# Fitting a strand and a helix to a Bacillales plasmid-related protein

One leucine on this target offers a binder both a backbone to hydrogen-bond with and a greasy side chain to lean on. It belongs to a plasmid-related protein from Bacillales, paired here with a 70-residue minibinder. All structures and binding effects below are computed, not measured.

Target sequence: MISAFCRQYPIKHIKNKHAAIFAAYHRDIPNIISNPDYVGQNPKEPSSIELYKFLTDHLLVAIKLDPSGYLYLSSFYDLHNGSDKIKKRLRTGRIVPFSSI

Starting binder: MSSFSYVKKTLRAERRDKNGKKRKVTATVEAYKSDDNIKMRVKIKPSSPNLELIIIIAQVLGLLLRAIFQ

The predicted pose of the binder on its target:
Amino acid sequence: MISAFCRQYPIKHIKNKHAAIFAAYHRDIPNIISNPDYVGQNPKEPSSIELYKFLTDHLLVAIKLDPSGYLYLSSFYDLHNGSDKIKKRLRTGRIVPFSSI
Amino acid sequence: MSSFSYVKKTLRAERRDKNGKKRKVTATVEAYKSDDNIKMRVKIKPSSPNLELIIIIAQVLGLLLRAIFQ
């Protein structure tokens, strides 16, 4: 749908690994990106932005910065034990409320 | 008549980090929409911004995605 941002290999991987989540929520990806509950940076991959949204499931959109400086959708999935993980990630400072920025 | 829209926009953001140092980010968004096809790319300069600047860029990207999907 958004060809340069939604690259073929990451989209194929999402559809294969997280098929049910993709089928249920892919239309929500623009809203998750524009109005997440929490935002953060993956500490193991600093070029990766994490966008968190609760929509019955705890959804995570990962956007990565490629070496040429272009952003692309790198992952999309539901966060298992999301309430507990979000509390922990808030305590460690991995994520912050979107409203605080 | 087919519906066609194109947007190219450069946005600049400045934020002070925890040490009070100014960090600047330039985001160039280029989007092309025709009927069922959307092509969009976002380029960030510099390519290694800190978390606060990445968050601002995500906000800008999200707003542009909403406008394109309207």

That leucine, target L71, meets V42 on the binder's third strand, while the binder's helix covers the neighbouring surface. Replacements are always in the binder, and each variant is compared with the parent sequence, the best design so far.

## The third strand and the helix face

Problem: What happens with I to R at position 38, K to N at 39 and G to Y at 62?

Solution: Predicted affinity falls, and no reliable binding mode emerges. In the parent, strand residue I38 pairs backbones with target M1, and K39 grazes target S3. Helix residue G62 lies near target I33 and S34, where tyrosine may be too bulky.

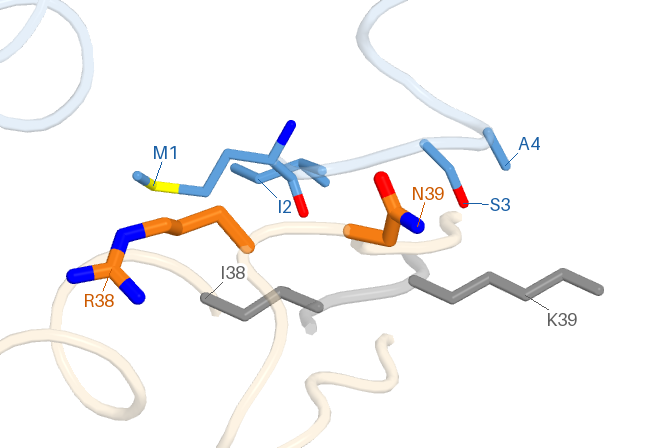
I to R at 38 and K to N at 39 near target M1 to A4, overlaid on the parent's pose, with old side chains gray, new ones orange and target residues blue. These views use one predicted model apiece and draw its polar contacts as dashes; only those that persist from model to model count as bonds in the text.

Problem: How about I to K at position 38 with L to F at 65?

Solution: Predicted affinity decreases. The complex is too uncertain to inspect, but binder L65 normally rests on target P30 and I33, and a rigid ring may fit there less well.

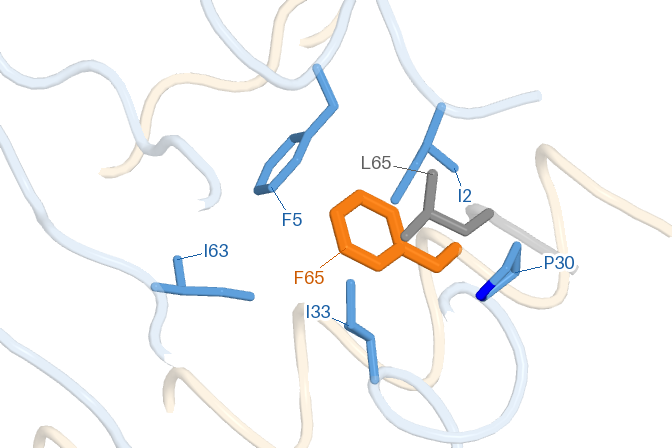
L to F at 65, with target F5, P30 and I33.

Problem: What follows from I to F at position 38, K to W at 43 and I to W at 55?

Solution: The variant loses predicted affinity and cannot be placed with confidence. The parent's K43 hydrogen-bonds to the backbone of target S68, which tryptophan is unlikely to reproduce. A second tryptophan may crowd target V39 and I101, the partners of binder I55.

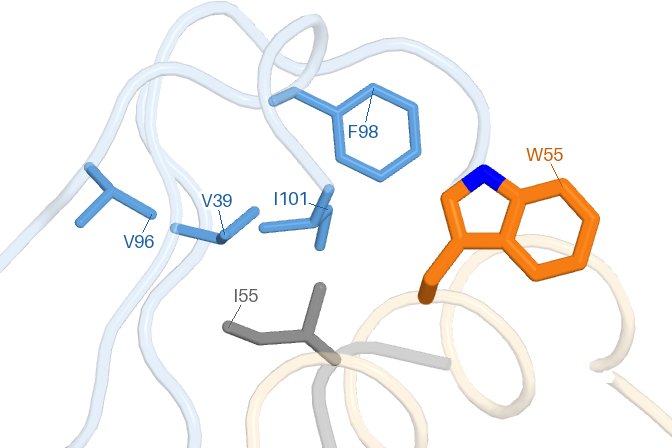
I to W at 55, with target V39, F98 and I101.

Problem: What do L to F at position 51, I to M at 54 and G to A at 62 do to the helix?

Solution: Predicted affinity rises, and this becomes the parent sequence. Binder F51 keeps leucine's contacts with target G40 and Q41. Flexible M54 reaches beyond target I49 to S47 and S48, while A62 adds a helix-friendly methyl against target S34 and F98. Binder R66 loses its hydrogen bonds to target N31 and S34, so better packing plausibly outweighs that cost, though no single replacement can be credited.

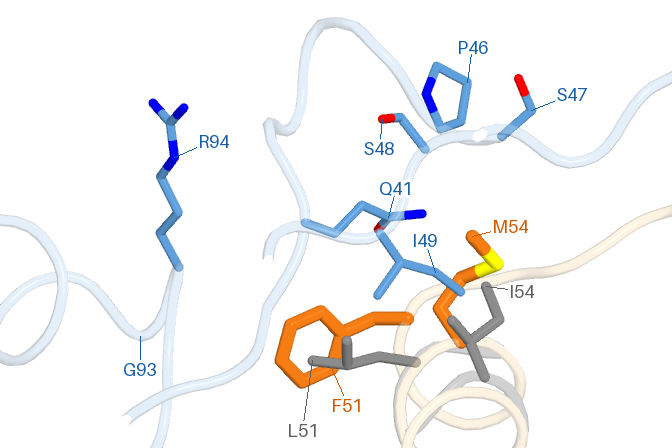
I to M at 54 and L to F at 51, with target Q41, S47, S48 and I49.

## The helix's nonpolar side and the connecting loop

Problem: What comes of M to L at position 54, A to E at 58 and L to N at 65?

Solution: Predicted affinity drops sharply, leaving no dependable pose. Binder A58 sits near target V39, I49, L51 and F98, nonpolar surroundings that probably penalize a charge. Leucine also shortens the reach at 54, and asparagine removes the greasy partner of target I33.

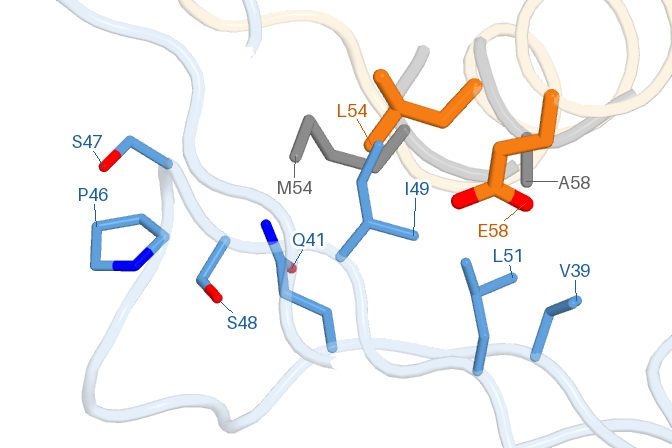
M to L at 54 and A to E at 58 on the parent's pose, with target V39, I49 and L51.

Problem: What about I to L at position 55 and L to N at 61?

Solution: A large decrease in predicted affinity follows, with the docking unresolved. The swap at 55, against target V39 and I101, is conservative. Asparagine at 61 seems the likelier cause, since it puts an amide where leucine covers target I33 and L71.

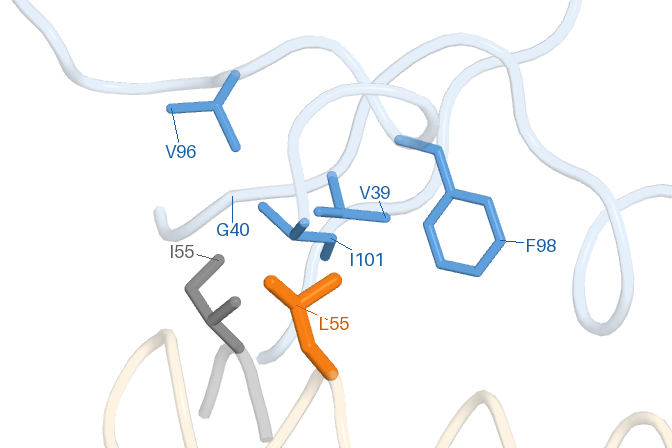
I to L at 55 on the parent's pose, with target V39 and I101.

Problem: How does the binder respond to I to Y at position 44, F to I at 51 and A to D at 62?

Solution: Predicted affinity falls steeply, and no convincing complex forms. Tyrosine may overfill the place of binder I44 against target L65 and L71. Position 51 gives up its ring, and aspartate brings charge toward target F98.

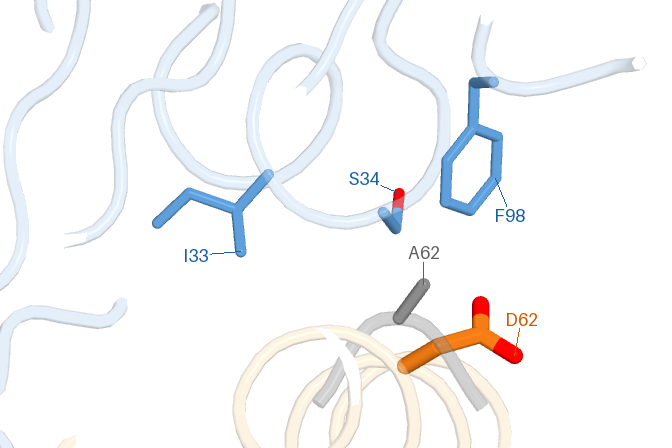
A to D at 62 on the parent's pose, with target I33, S34 and F98.

Problem: What is the effect of I to Q at position 38 with P to I at 49?

Solution: Predicted affinity is much lower, and the placement is uncertain. Binder I38 only brushes the target's N-terminus, whereas loop residue P49 touches target S47 and L65. Proline's rigidity may help shape the turn into the helix.

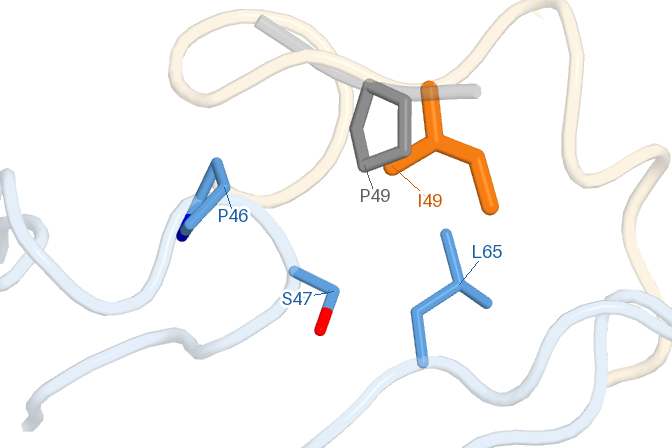
P to I at 49 on the parent's pose, with target P46, S47 and L65.

Problem: Where do I to V at position 38, M to F at 54 and F to M at 69 lead?

Solution: Predicted affinity decreases. Binder V38 only skims target S3, and M69 finds target P30 where phenylalanine had no stable partner. F54 gains target Q41 and P46 but releases S48. Binder K43 and R66 lose hydrogen bonds to target S68 and N35, which may offset the added packing.

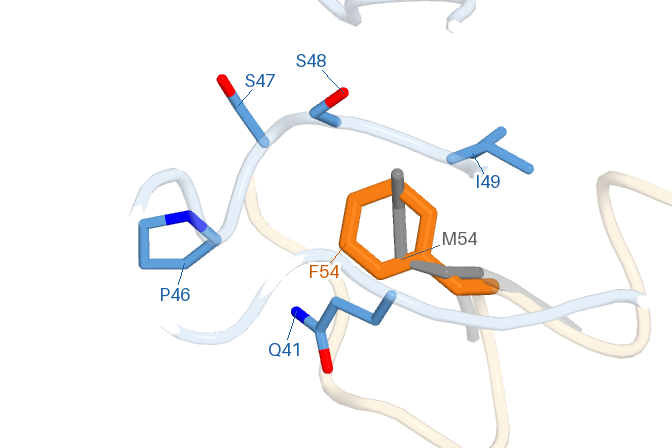
M to F at 54, with target Q41 and P46 to I49.

Problem: What results from R to K at position 15, L to F at 61 and L to E at 65?

Solution: The fall in predicted affinity is large, and no trustworthy pose remains. Binder R15, on the first strand, hardly reaches target I101. Positions 61 and 65 both cover target I33, and phenylalanine preserves that nonpolar character while glutamate does not.

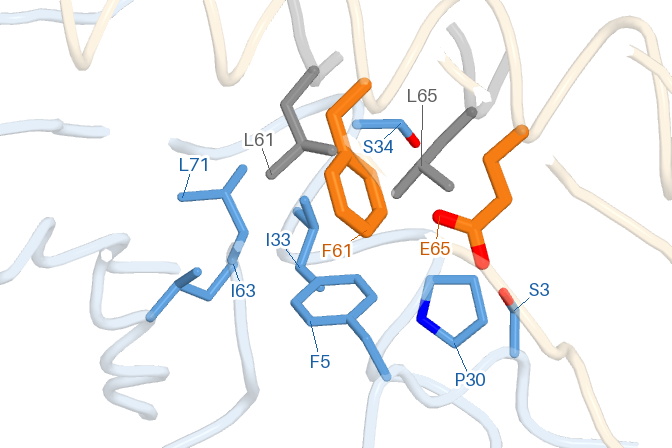
L to F at 61 and L to E at 65 on the parent's pose, with target P30, I33 and L71.

Problem: How do V to I at position 42, I to E at 55 and L to K at 65 fare?

Solution: Predicted affinity plunges, with no clear binding mode. Position 42 grows only slightly beside target L71. The charges are more suspect, replacing hydrophobic contacts with target V39, I101 and I33.

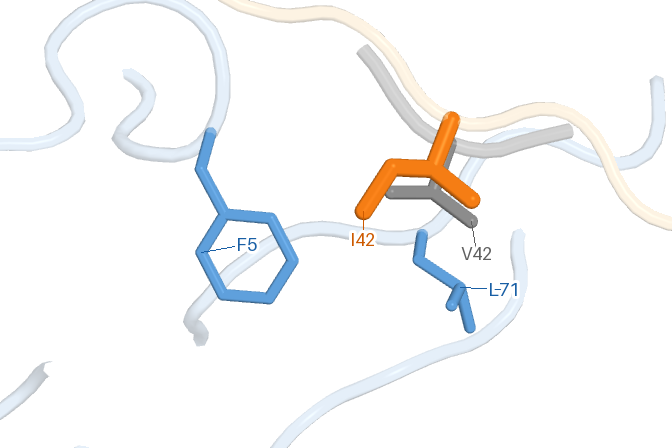
V to I at 42, with target F5 and L71.

Problem: What do M to N at position 54 and R to Y at 66 bring?

Solution: Predicted affinity decreases greatly, and the pose becomes unreliable. Short, polar asparagine probably cannot cover target S47 to I49 as methionine does. Tyrosine may also miss the hydrogen bonds that binder R66 makes with target N35 and the S34 backbone.

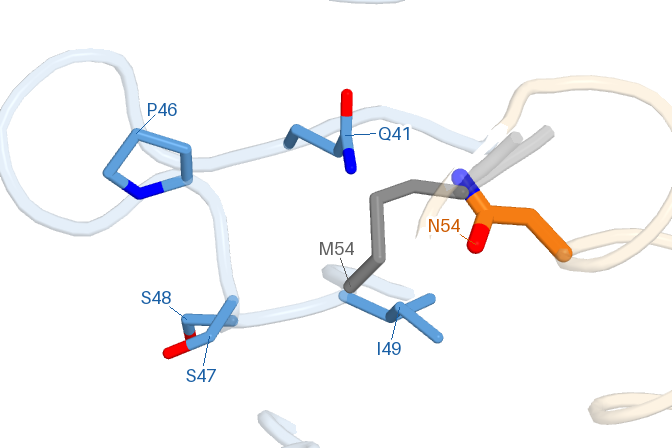
M to N at 54, with target S47, S48 and I49.

Problem: What happens with R to H at position 15, V to W at 42 and F to M at 51?

Solution: Much predicted affinity is lost, along with any confident placement. Position 15 is peripheral, but tryptophan at 42 could pry apart the backbone pairing with target L71. Methionine also removes the flat ring lying on target G40 and Q41.

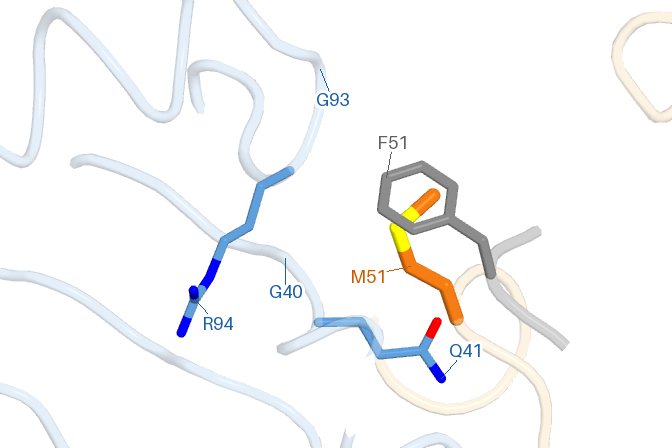
F to M at 51 on the parent's pose, with target G40 and Q41.

## The central patch and its rim

Problem: What about S to T at position 47 together with L to F at 61?

Solution: Predicted affinity increases, and both are carried forward. Binder T47 trades serine's hydrogen bond to the target P67 backbone for contact with target G69. F61 keeps target I33 and L71 and adds I63, suggesting a fuller fit. The earlier loss with F61 therefore probably arose from its companion replacements.

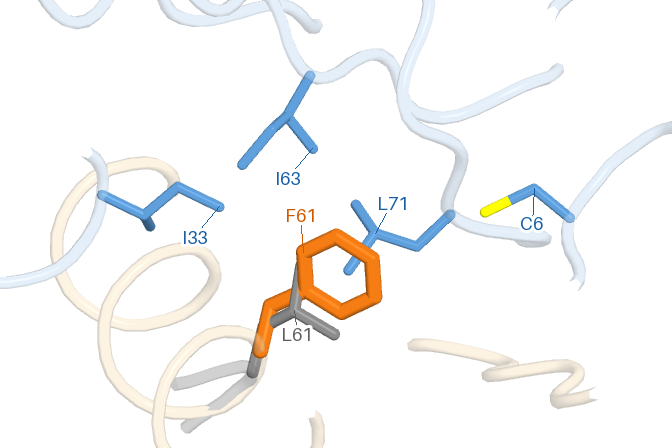
L to F at 61, with the parent overlaid on the new pose, beside target I33, I63 and L71.

Problem: How do K to V at position 39 and K to E at 45 affect the strand?

Solution: Predicted affinity rises, making this the parent sequence. Contacts do not explain it: binder V39 touches target F5 less than lysine does, and position 45 has no steady partner before or after. Valine's preference for strands, or reduced positive charge, might contribute.

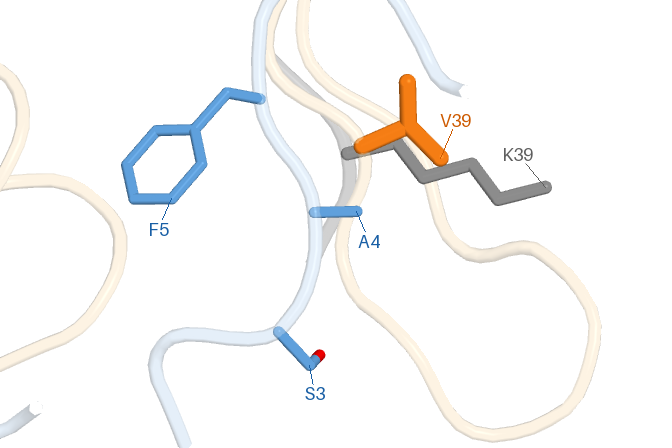
K to V at 39, with target S3, A4 and F5.

Problem: What follows from M to L at position 40 and F to M at 69?

Solution: Predicted affinity falls a long way. Neither original residue holds a lasting contact, while binder L40 reaches target A4 and M69 reaches target R27 and P30. These gains leave the decline unexplained.

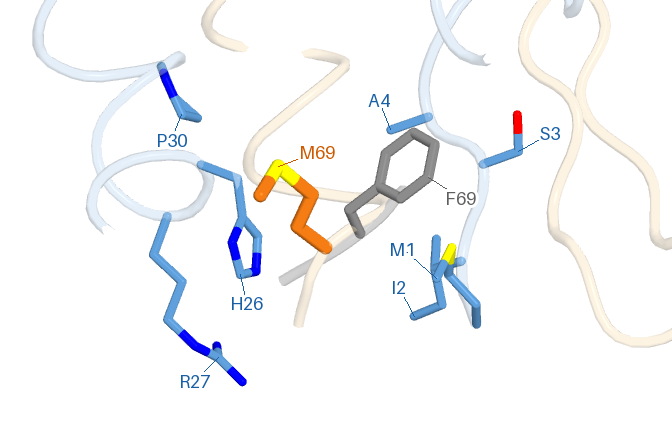
F to M at 69, with target R27 and P30.

Problem: What is the result of P to E at position 49, F to W at 51 and A to H at 62?

Solution: There is a steep decrease in predicted affinity. Binder E49 loses proline's contact with target L65 and its backbone hydrogen bond to target S47. W51 reaches target R94 but leaves V39 and I49. H62 hydrogen-bonds to the target S34 backbone yet abandons P30 and I33. The pose shifts, perhaps to accommodate the larger side chains.

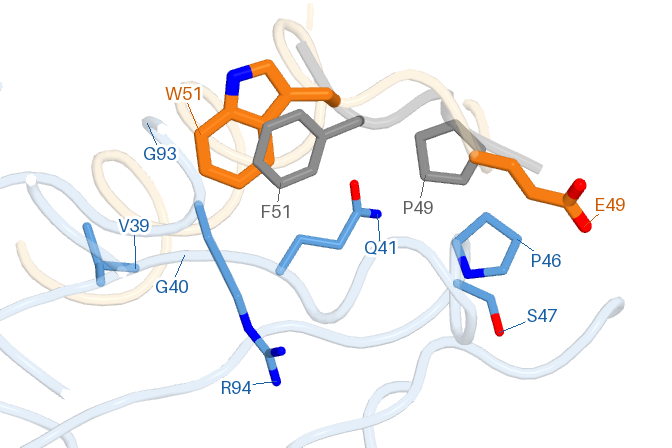
F to W at 51 and P to E at 49, with the parent overlaid on the new pose, near target Q41, S47 and R94.

Problem: How does the design do with P to I at position 49, M to Q at 54 and F to M at 69?

Solution: Predicted affinity declines heavily. Binder I49 keeps target L65 but loses S47. Q54 hydrogen-bonds to target Q41 while releasing S47 and S48, and M69 touches target P30. Binder I55 and A58 both leave target I49, so the new hydrogen bond apparently cannot repay the lost packing.

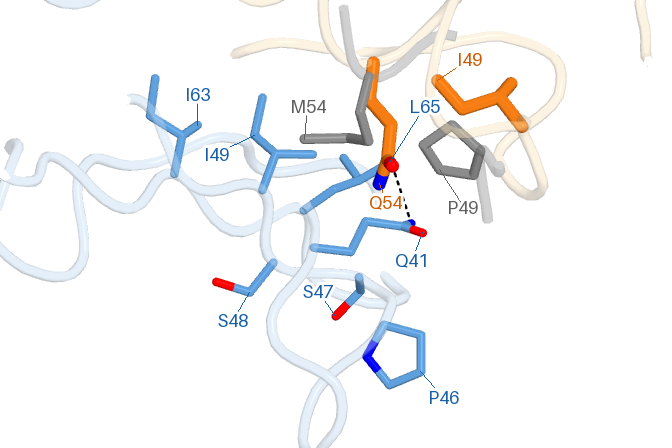
M to Q at 54 and P to I at 49, with target Q41, S47, I49 and L65.

## The whole interface

The best design carries V39, E45, T47, F51, M54, F61 and A62. Its modelled interface is confident, and its predicted affinity is far above the starting binder's.

Final binder: MSSFSYVKKTLRAERRDKNGKKRKVTATVEAYKSDDNIVMRVKIEPTSPNFELMIIIAQVFALLLRAIFQ

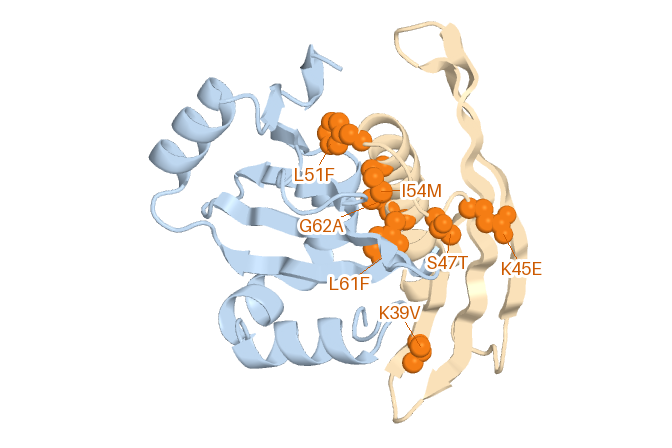
The final complex, with the target pale blue, the binder pale orange and side chains that differ from the start as orange spheres.

The predictions favor a paired strand beside a mostly nonpolar helix face. Binder V42 and I44 supply compact side chains and backbone hydrogen bonds to target L71 and G69, and P49 meets target S47 and L65. Aromatic F51, flexible M54, branched I55 and small A58 surround target I49. Aromatic F61 covers target I33, I63 and L71, with small A62 alongside. Polar Q59 and R66 hydrogen-bond to the target helix spanning P30 to S34.

Because replacements come in groups, the warnings are inferences. The predictions disfavor charged or polar residues at binder positions 54, 55, 58, 61 and 65, bulk at 42, 44 and 62, and removing the proline at 49. Extra contacts at the rim do not by themselves raise predicted affinity.